User: The target is a bacterial Imm-5-like domain-containing protein.

Target sequence: MPKPRKMLGSVDSPYIISLMNLIETQSKTTIAKWCIDYAEEHILSIYKKAYPNDNRLRDAINASNDWLDGKVKLPMVKKLILEARAAAREAEENPAAQAAARAVAQAATTIHTTTQSLSLAFYGCAAIAYDRVGIDEKAEVYEQIASEECTKMEAALRAIAVENEKNPAKINWYC

Starting minibinder: SEELDDIARLIDETIREMSDSDYRRLKFDLTRLEAQAYADDITREEVRRVISQYRDNPYGRELLRRI

Computed backbone of the complex, before any changes:
């Protein structure tokens, strides 16, 4: 059996292109808040279902929110992000949970590396898809799920987006 | 790993320096490689293999030289 894809979404996918265009218009803070909130609300539960007694992902989310609130310094958050990545490595037997752990870790990473906002889509779509339909479906099933879920991710960003943001992040995907 | 973290940082620097929209596919591939490197979800050899598709691109050549 071939291994399941670790990420969903491709450069030519209209839903990825649409999301990248919106992300590029927003500030680093708005992008980070969106990633962390989306991961907390929609992705974390996929991991907690498989590993209910492991708090490393919750801890990374909480630390990244505390950083956004000015309550903690970056080195503390980076330590907890590394612990979230360790949780992902330890979840090999559950592809949906592993993708969820990676999505959460990368969502928290956006506080210092804004390009990783796309990892919410790459790993988050994989987590949702594998949790919903498993790893043995045809490629078009995963493409359909990724399209639907990226559309929801974009709507969530649009709901908090700042029109005519004065300080957009310098990602340079399409500059 | 420290090696993959260094690779991820080099990739991020490269993405941020690129200004030409004609490099869109390279920028996208680099964004995915950066994510995989941070996640320990790829090997150095696999990173090099993907970037080698861009030997005709000056940013791709430079990354291959540094990685």
């Amino acid at each position: 059996m071939p291994k399941p894809r670790k990420m969903l979404g491709s450069v030519d996918s209209p839903y990825i292109i649409s999301l990248m265009n919106l992300i590029e218009t927003q500030s680093k803070t708005t992008i980070a808040k969106w990633c962390i909130d989306y991961a907390e609300e929609h992705i974390l539960s996929i991991y907690k279902k498989a590993y209910p007694n492991d708090n490393r992902l919750r801890d990374a989310i909480n630390a990244s929110n505390d950083w956004l609130d000015g309550k903690v310094k970056l080195p503390m958050v980076k330590k907890l992000i590394l612990e979230a990545r360790a949780a992902a490595r330890e979840a090999e037997e559950n592809p949906a949970a592993q993708a969820a752990a990676r999505a959460v870790a990368q969502a928290a990473t956006t506080i210092h590396t804004t390009t990783q906002s796309l990892s919410l889509a790459f790993y988050g779509c994989a987590a949702i898809a594998y949790d919903r339909v498993g790893i043995d479906e045809k490629a078009e099933v995963y493409e359909q799920i990724a399209s639907e879920e990226c559309t929801k991710m974009e709507a969530a960003l649009r709901a908090i987006a700042v029109e005519n943001e004065k300080n957009p992040a310098k990602i340079n995907w399409y500059c | 790993s420290e090696e993959l973290d260094d690779i991820a940082r080099l990739i991020d620097e490269t993405i941020r320096e690129m200004s030409d929209s004609d490099y869109r596919r390279l920028k996208f591939d680099l964004t995915r490689l950066e994510a995989q490197a941070y996640a320990d979800d790829i090997t150095r050899e696999e990173v090099r293999r993907v970037i080698s598709q861009y030997r005709d691109n000056p940013y791709g050549r430079e990354l291959l030289r540094r990685i």

Reply: All structures and outcomes here are computed predictions, with no lab measurement behind them.

User: If I put isoleucine in place of binder Arg32 and glutamate in place of Tyr38, does predicted binding go down?

Reply: Yes, it is predicted to drop sharply, so the start remains the current lead. Arg32 touches target Met7 and Phe122 and hydrogen-bonds to Gly9's backbone, while Tyr38 rests against target Arg85 and Gln116. The variant cannot be placed reliably, and either swap could be responsible.

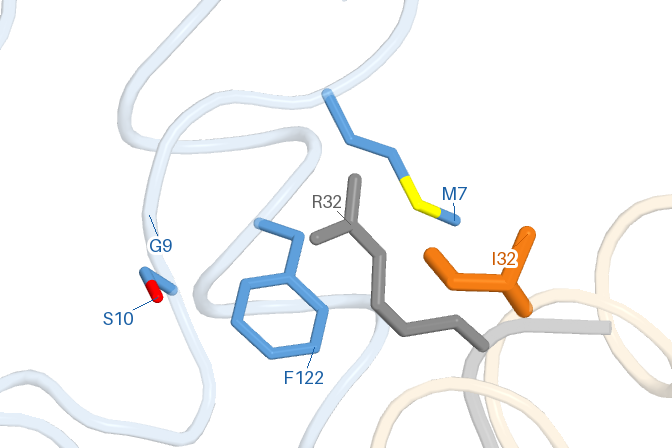
Isoleucine in place of Arg32 near target Met7, Gly9 and Phe122, with the old side chain gray, the new orange and the target blue. Only one of the repeated predictions is pictured each time, with dashes for its possible hydrogen bonds; a bond that most other predictions lack is treated as absent in the text.

User: With glycine in place of Arg24 and leucine in place of Asp41, is modelled binding better or worse?

Reply: Far worse. In the current lead, Arg24 touches target Tyr174, and Asp41 forms salt bridges with target Lys6 and Arg102. Leucine cannot pair with those charges, though the two swaps' effects are inseparable here.

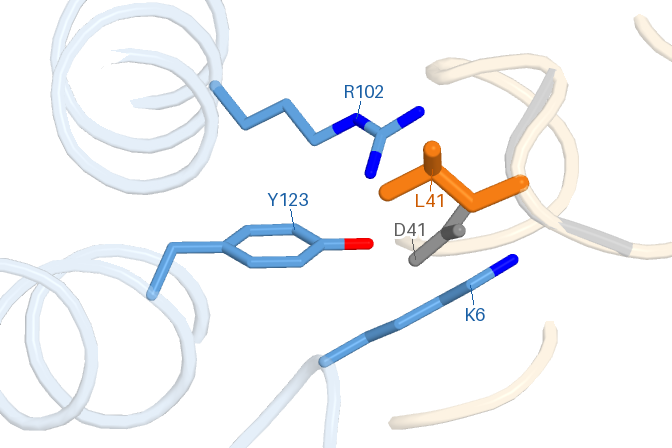
Leucine in place of Asp41, overlaid on the earlier pose, near target Lys6, Arg102 and Tyr123.

User: What does leucine in place of Tyr38 do to predicted affinity?

Reply: It greatly reduces it. The new pose is uncertain, but leucine may cover target Arg85 and Gln116 less well than the broad ring does.

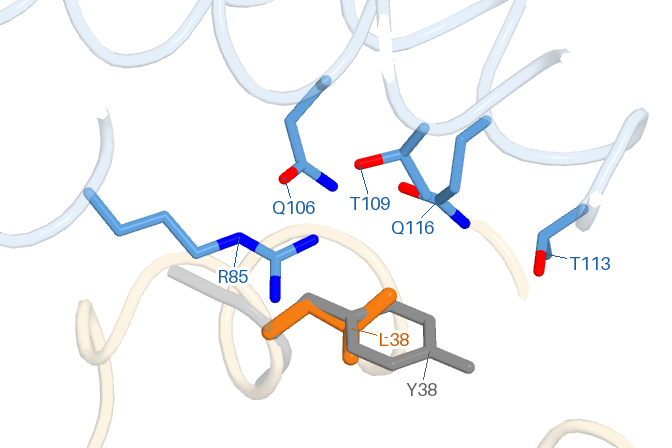
Leucine in place of Tyr38, near target Arg85 and Gln116.

User: Should lysine in place of Arg32 count as a predicted gain in binding?

Reply: No, it is about neutral and is not kept. Lysine still touches target Met7 but loses Phe122 and the Gly9 hydrogen bond, suggesting those are dispensable when a long, positive side chain remains.

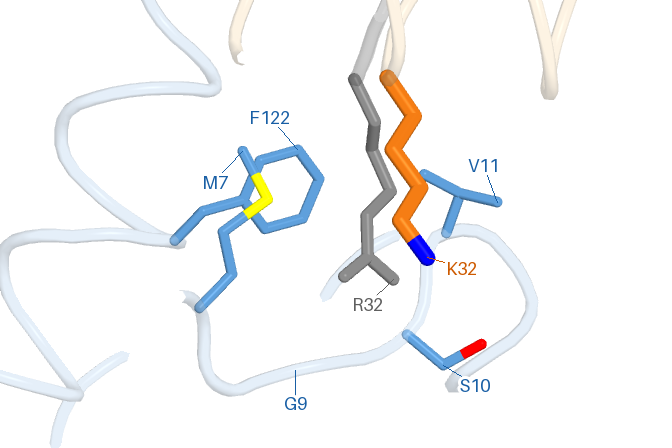
Lysine in place of Arg32, near target Met7, Gly9 and Phe122.

User: True or false: methionine in place of Arg25 would outperform the current lead.

Reply: False, it is predicted to fall far behind. Arg25 forms a salt bridge with the target's Asp12, and losing that charge pair probably explains the drop.

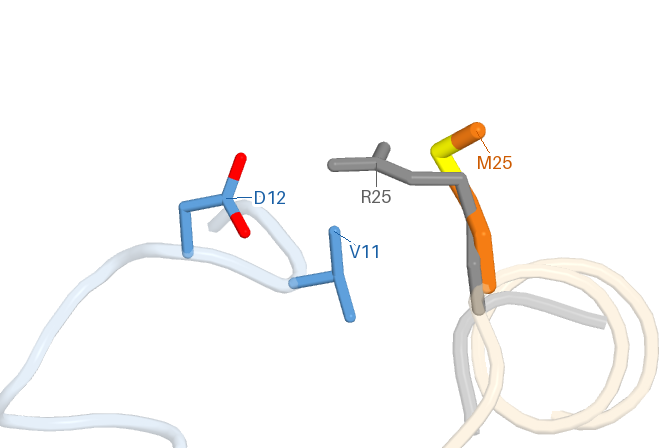
Methionine in place of Arg25, overlaid on the earlier pose, near target Val11 and Asp12.

User: Briefly, how does lysine in place of Tyr38 change modelled binding?

Reply: It erodes it severely, leaving no dependable pose. On this lead, trading the ring for a positive charge beside target Arg85 may be costly.

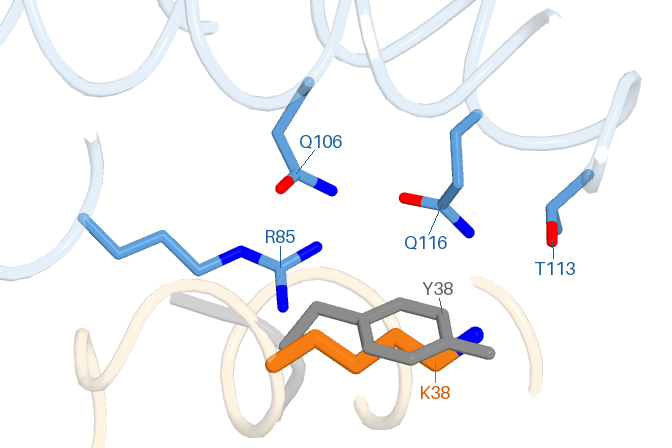
Lysine in place of Tyr38, near target Arg85 and Gln116.

User: If I introduce glutamate in place of Gln36 and serine in place of Ala39, does predicted binding fall?

Reply: Yes, steeply. Gln36 lies against target Met7, and Ala39 against target Arg102 and Tyr123. Added charge or polarity may disturb this packing, but the trial isolates neither swap.

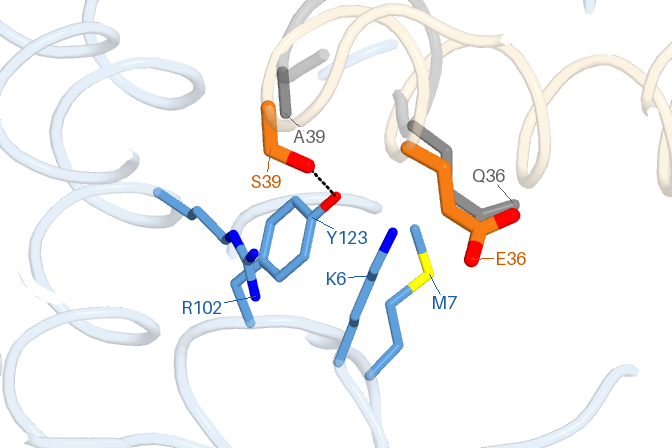
Glutamate in place of Gln36 and serine in place of Ala39, near target Met7, Arg102 and Tyr123.

User: I'm considering ordering aspartate in place of Tyr38. Is it expected to bind better or worse?

Reply: Much worse. A negative charge might seem to suit target Arg85, but short aspartate probably cannot replace the ring's packing there and against target Gln116.

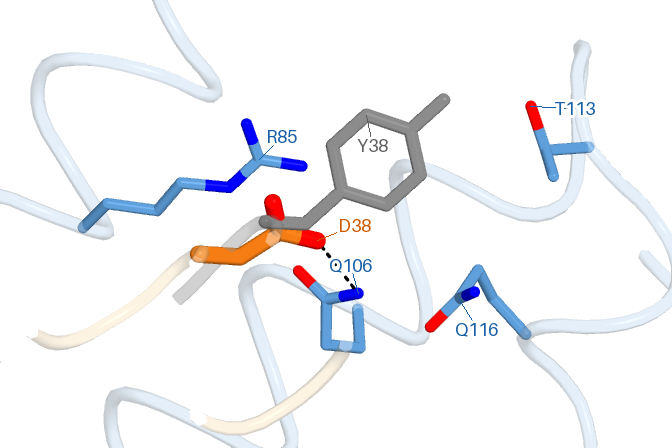
Aspartate in place of Tyr38, near target Arg85 and Gln116.

User: What do glutamate in place of Arg16 and tyrosine in place of Phe28 do to computed affinity?

Reply: They reduce it. Arg16 has a backbone hydrogen bond with target Asn172, and Phe28 nestles among target Val11, Ile16, Met20 and Phe122. A hydroxyl may suit that greasy patch poorly, though the charge reversal could also matter.

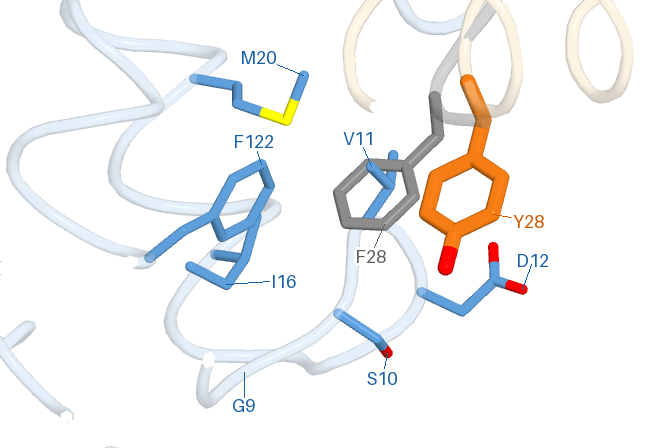
Tyrosine in place of Phe28, near target Val11, Ile16, Met20 and Phe122.

User: Is asparagine in place of Asp41 a predicted gain in binding?

Reply: No, a large loss. Asp41 pairs with target Lys6 and Arg102 and hydrogen-bonds to Tyr123. Asparagine is similar in size but neutral, which points to the charge as important.

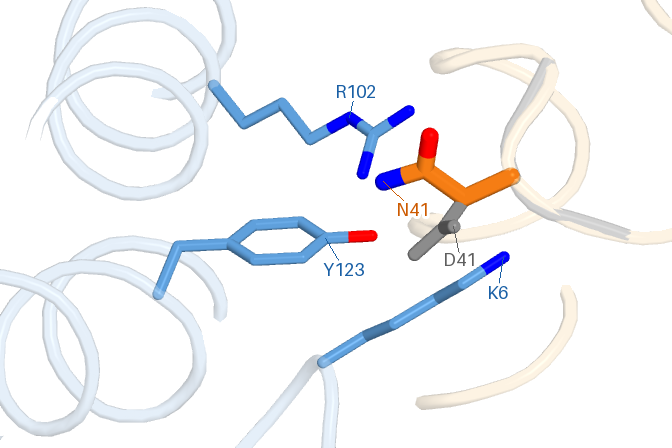
Asparagine in place of Asp41, overlaid on the earlier pose, near target Lys6, Arg102 and Tyr123.

User: True or false: glutamine in place of binder Asp12, with asparagine in place of Arg32, would beat the current lead.

Reply: False, it is predicted to underperform. Binder Asp12 hydrogen-bonds to target Thr115. Glutamine may disturb that, or asparagine may be too short to reach target Met7 as arginine and lysine do.

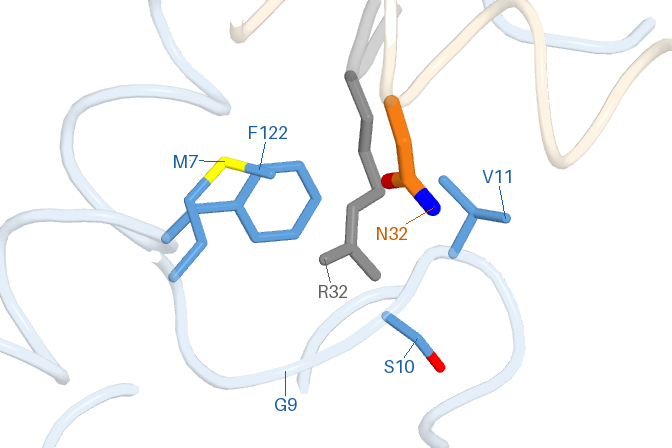
Asparagine in place of Arg32, near target Met7, Gly9 and Phe122.

User: How does glycine in place of Lys27 change predicted binding?

Reply: It weakens it greatly. Lys27 hydrogen-bonds to the backbone of target Asn172 and lies against Trp173. Glycine removes that side chain and may also loosen the binder's second helix.

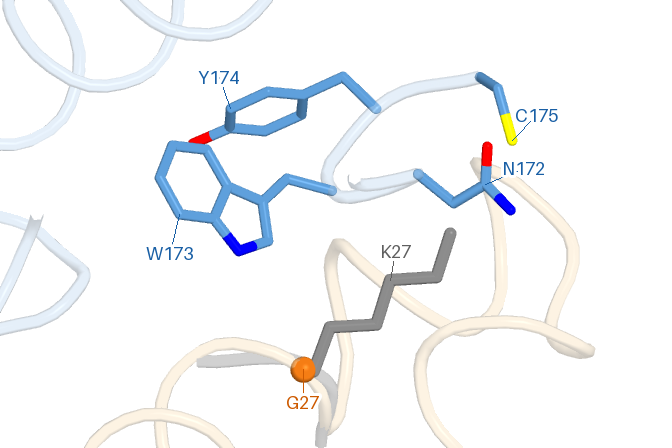
Glycine in place of Lys27, overlaid on the earlier pose, near target Asn172 and Trp173.

User: With glutamate in place of Ala39, does modelled binding go down?

Reply: Yes, it drops. Alanine fits against target Arg102 and Tyr123, where glutamate may be too bulky despite the nearby positive charge.

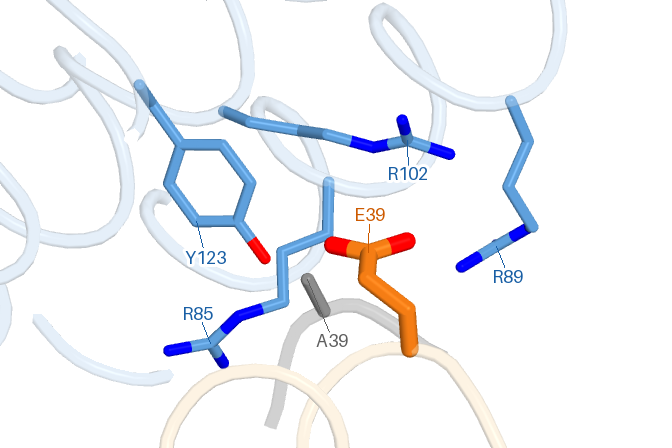
Glutamate in place of Ala39, near target Arg85, Arg89, Arg102 and Tyr123.

User: Is isoleucine in place of Ala35 expected to bind better or worse than the current lead?

Reply: Far better, and it becomes the current lead. Alanine only grazes the target, whereas isoleucine reaches from the second helix to target Leu118, Ser119 and Phe122, apparently filling a largely hydrophobic gap. Elsewhere, binder Asp5 gains a salt bridge with target Arg85, while binder Asp12 loses its bond to target Thr115.

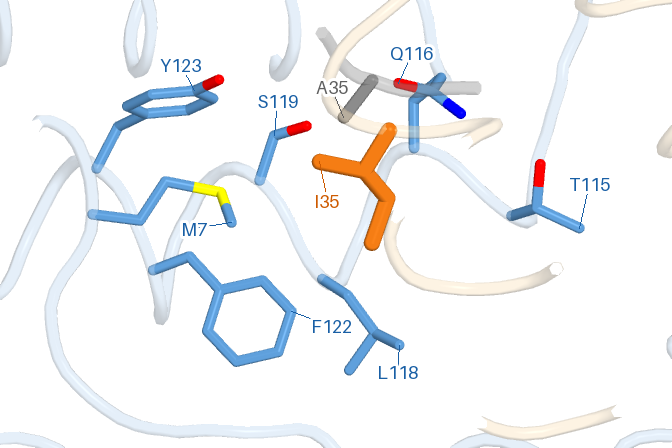
Isoleucine in place of Ala35, near target Leu118, Ser119 and Phe122.

User: What does isoleucine in place of Thr31 do to predicted affinity?

Reply: It raises it, so Ile31 joins Ile35 in the current lead. Threonine and isoleucine both touch target Val11 and Trp173, so the contacts alone do not explain the gain. A fully nonpolar side chain plausibly suits those neighbours better.

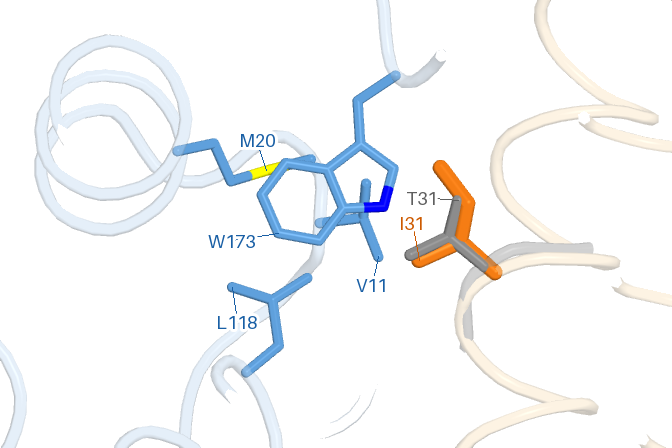
Isoleucine in place of Thr31, near target Val11 and Trp173.

User: Do lysine in place of Glu34 and glycine in place of Ala39 make a gain-of-binding variant in the predictions?

Reply: No, predicted binding falls heavily, and neither is kept. Glu34 hydrogen-bonds to target Thr115, while lysine finds no lasting partner. Glycine gives up alanine's packing against target Gln106 and Tyr123 and its backbone bond with Arg102. Either loss could matter.

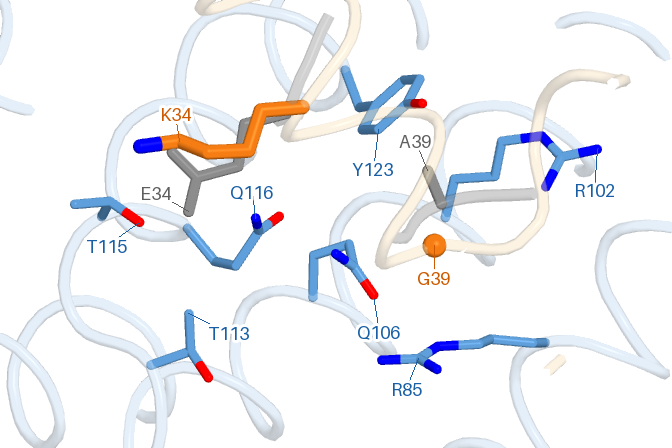
Lysine in place of Glu34 and glycine in place of Ala39, near target Gln106, Thr115 and Tyr123.

User: True or false: glycine in place of Asp20, with lysine in place of Tyr38, would outperform the current lead.

Reply: True, it is predicted to bind better, and both are kept. Gly20, in a loop, largely lets go of target Tyr174. Lys38 retains tyrosine's backbone bond with target Arg85 and its contact with Gln116, but loses Thr113. Binder Ile35 now also reaches target Met7 and Tyr123. Lys38 alone fares very poorly on the start, so the isoleucines may make the ring dispensable, or Gly20 may compensate. Neither swap can take sole credit.

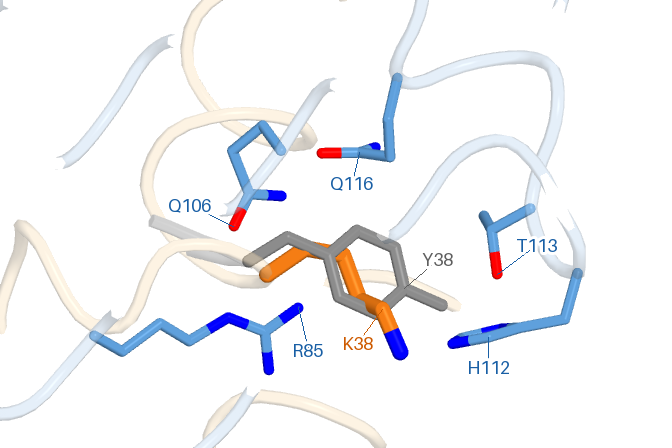
Lysine in place of Tyr38, near target Arg85, Thr113 and Gln116.

User: Which design ranks best overall?

Reply: The one carrying Gly20, Ile31, Ile35 and Lys38, which is predicted to bind far better than the start.

Its sequence: SEELDDIARLIDETIREMSGSDYRRLKFDLIRLEIQAKADDITREEVRRVISQYRDNPYGRELLRRI

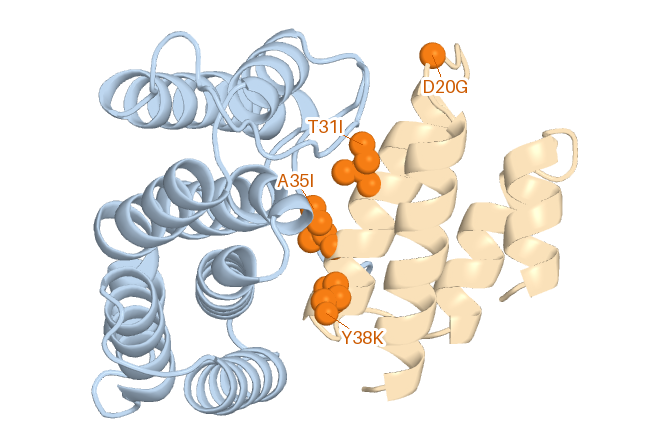
The whole final complex, with the target pale blue, the binder pale orange and side chains that differ from the start as orange spheres.

User: What does this target want from a binder?

Reply: The predictions favor a hydrophobic face on the binder's second helix. Ile35 against target Leu118 and Phe122 brings the largest gain, supported by Ile31 against target Trp173, with Phe28 alongside on target Val11 and Ile16.

Around that face, they favor a negative Asp41 for target Lys6 and Arg102, a long positive residue at binder position 32, a small alanine at 39, and keeping Arg25 and Lys27. Glu34 looks worth retaining too, though it and Phe28 change only in paired swaps.

They disfavor neutralizing position 25 or 41, glycine in the contact helix, and glutamate at 39. Position 38 depends on context: tyrosine beats every replacement tried on the start, and lysine succeeds only alongside Gly20, Ile31 and Ile35.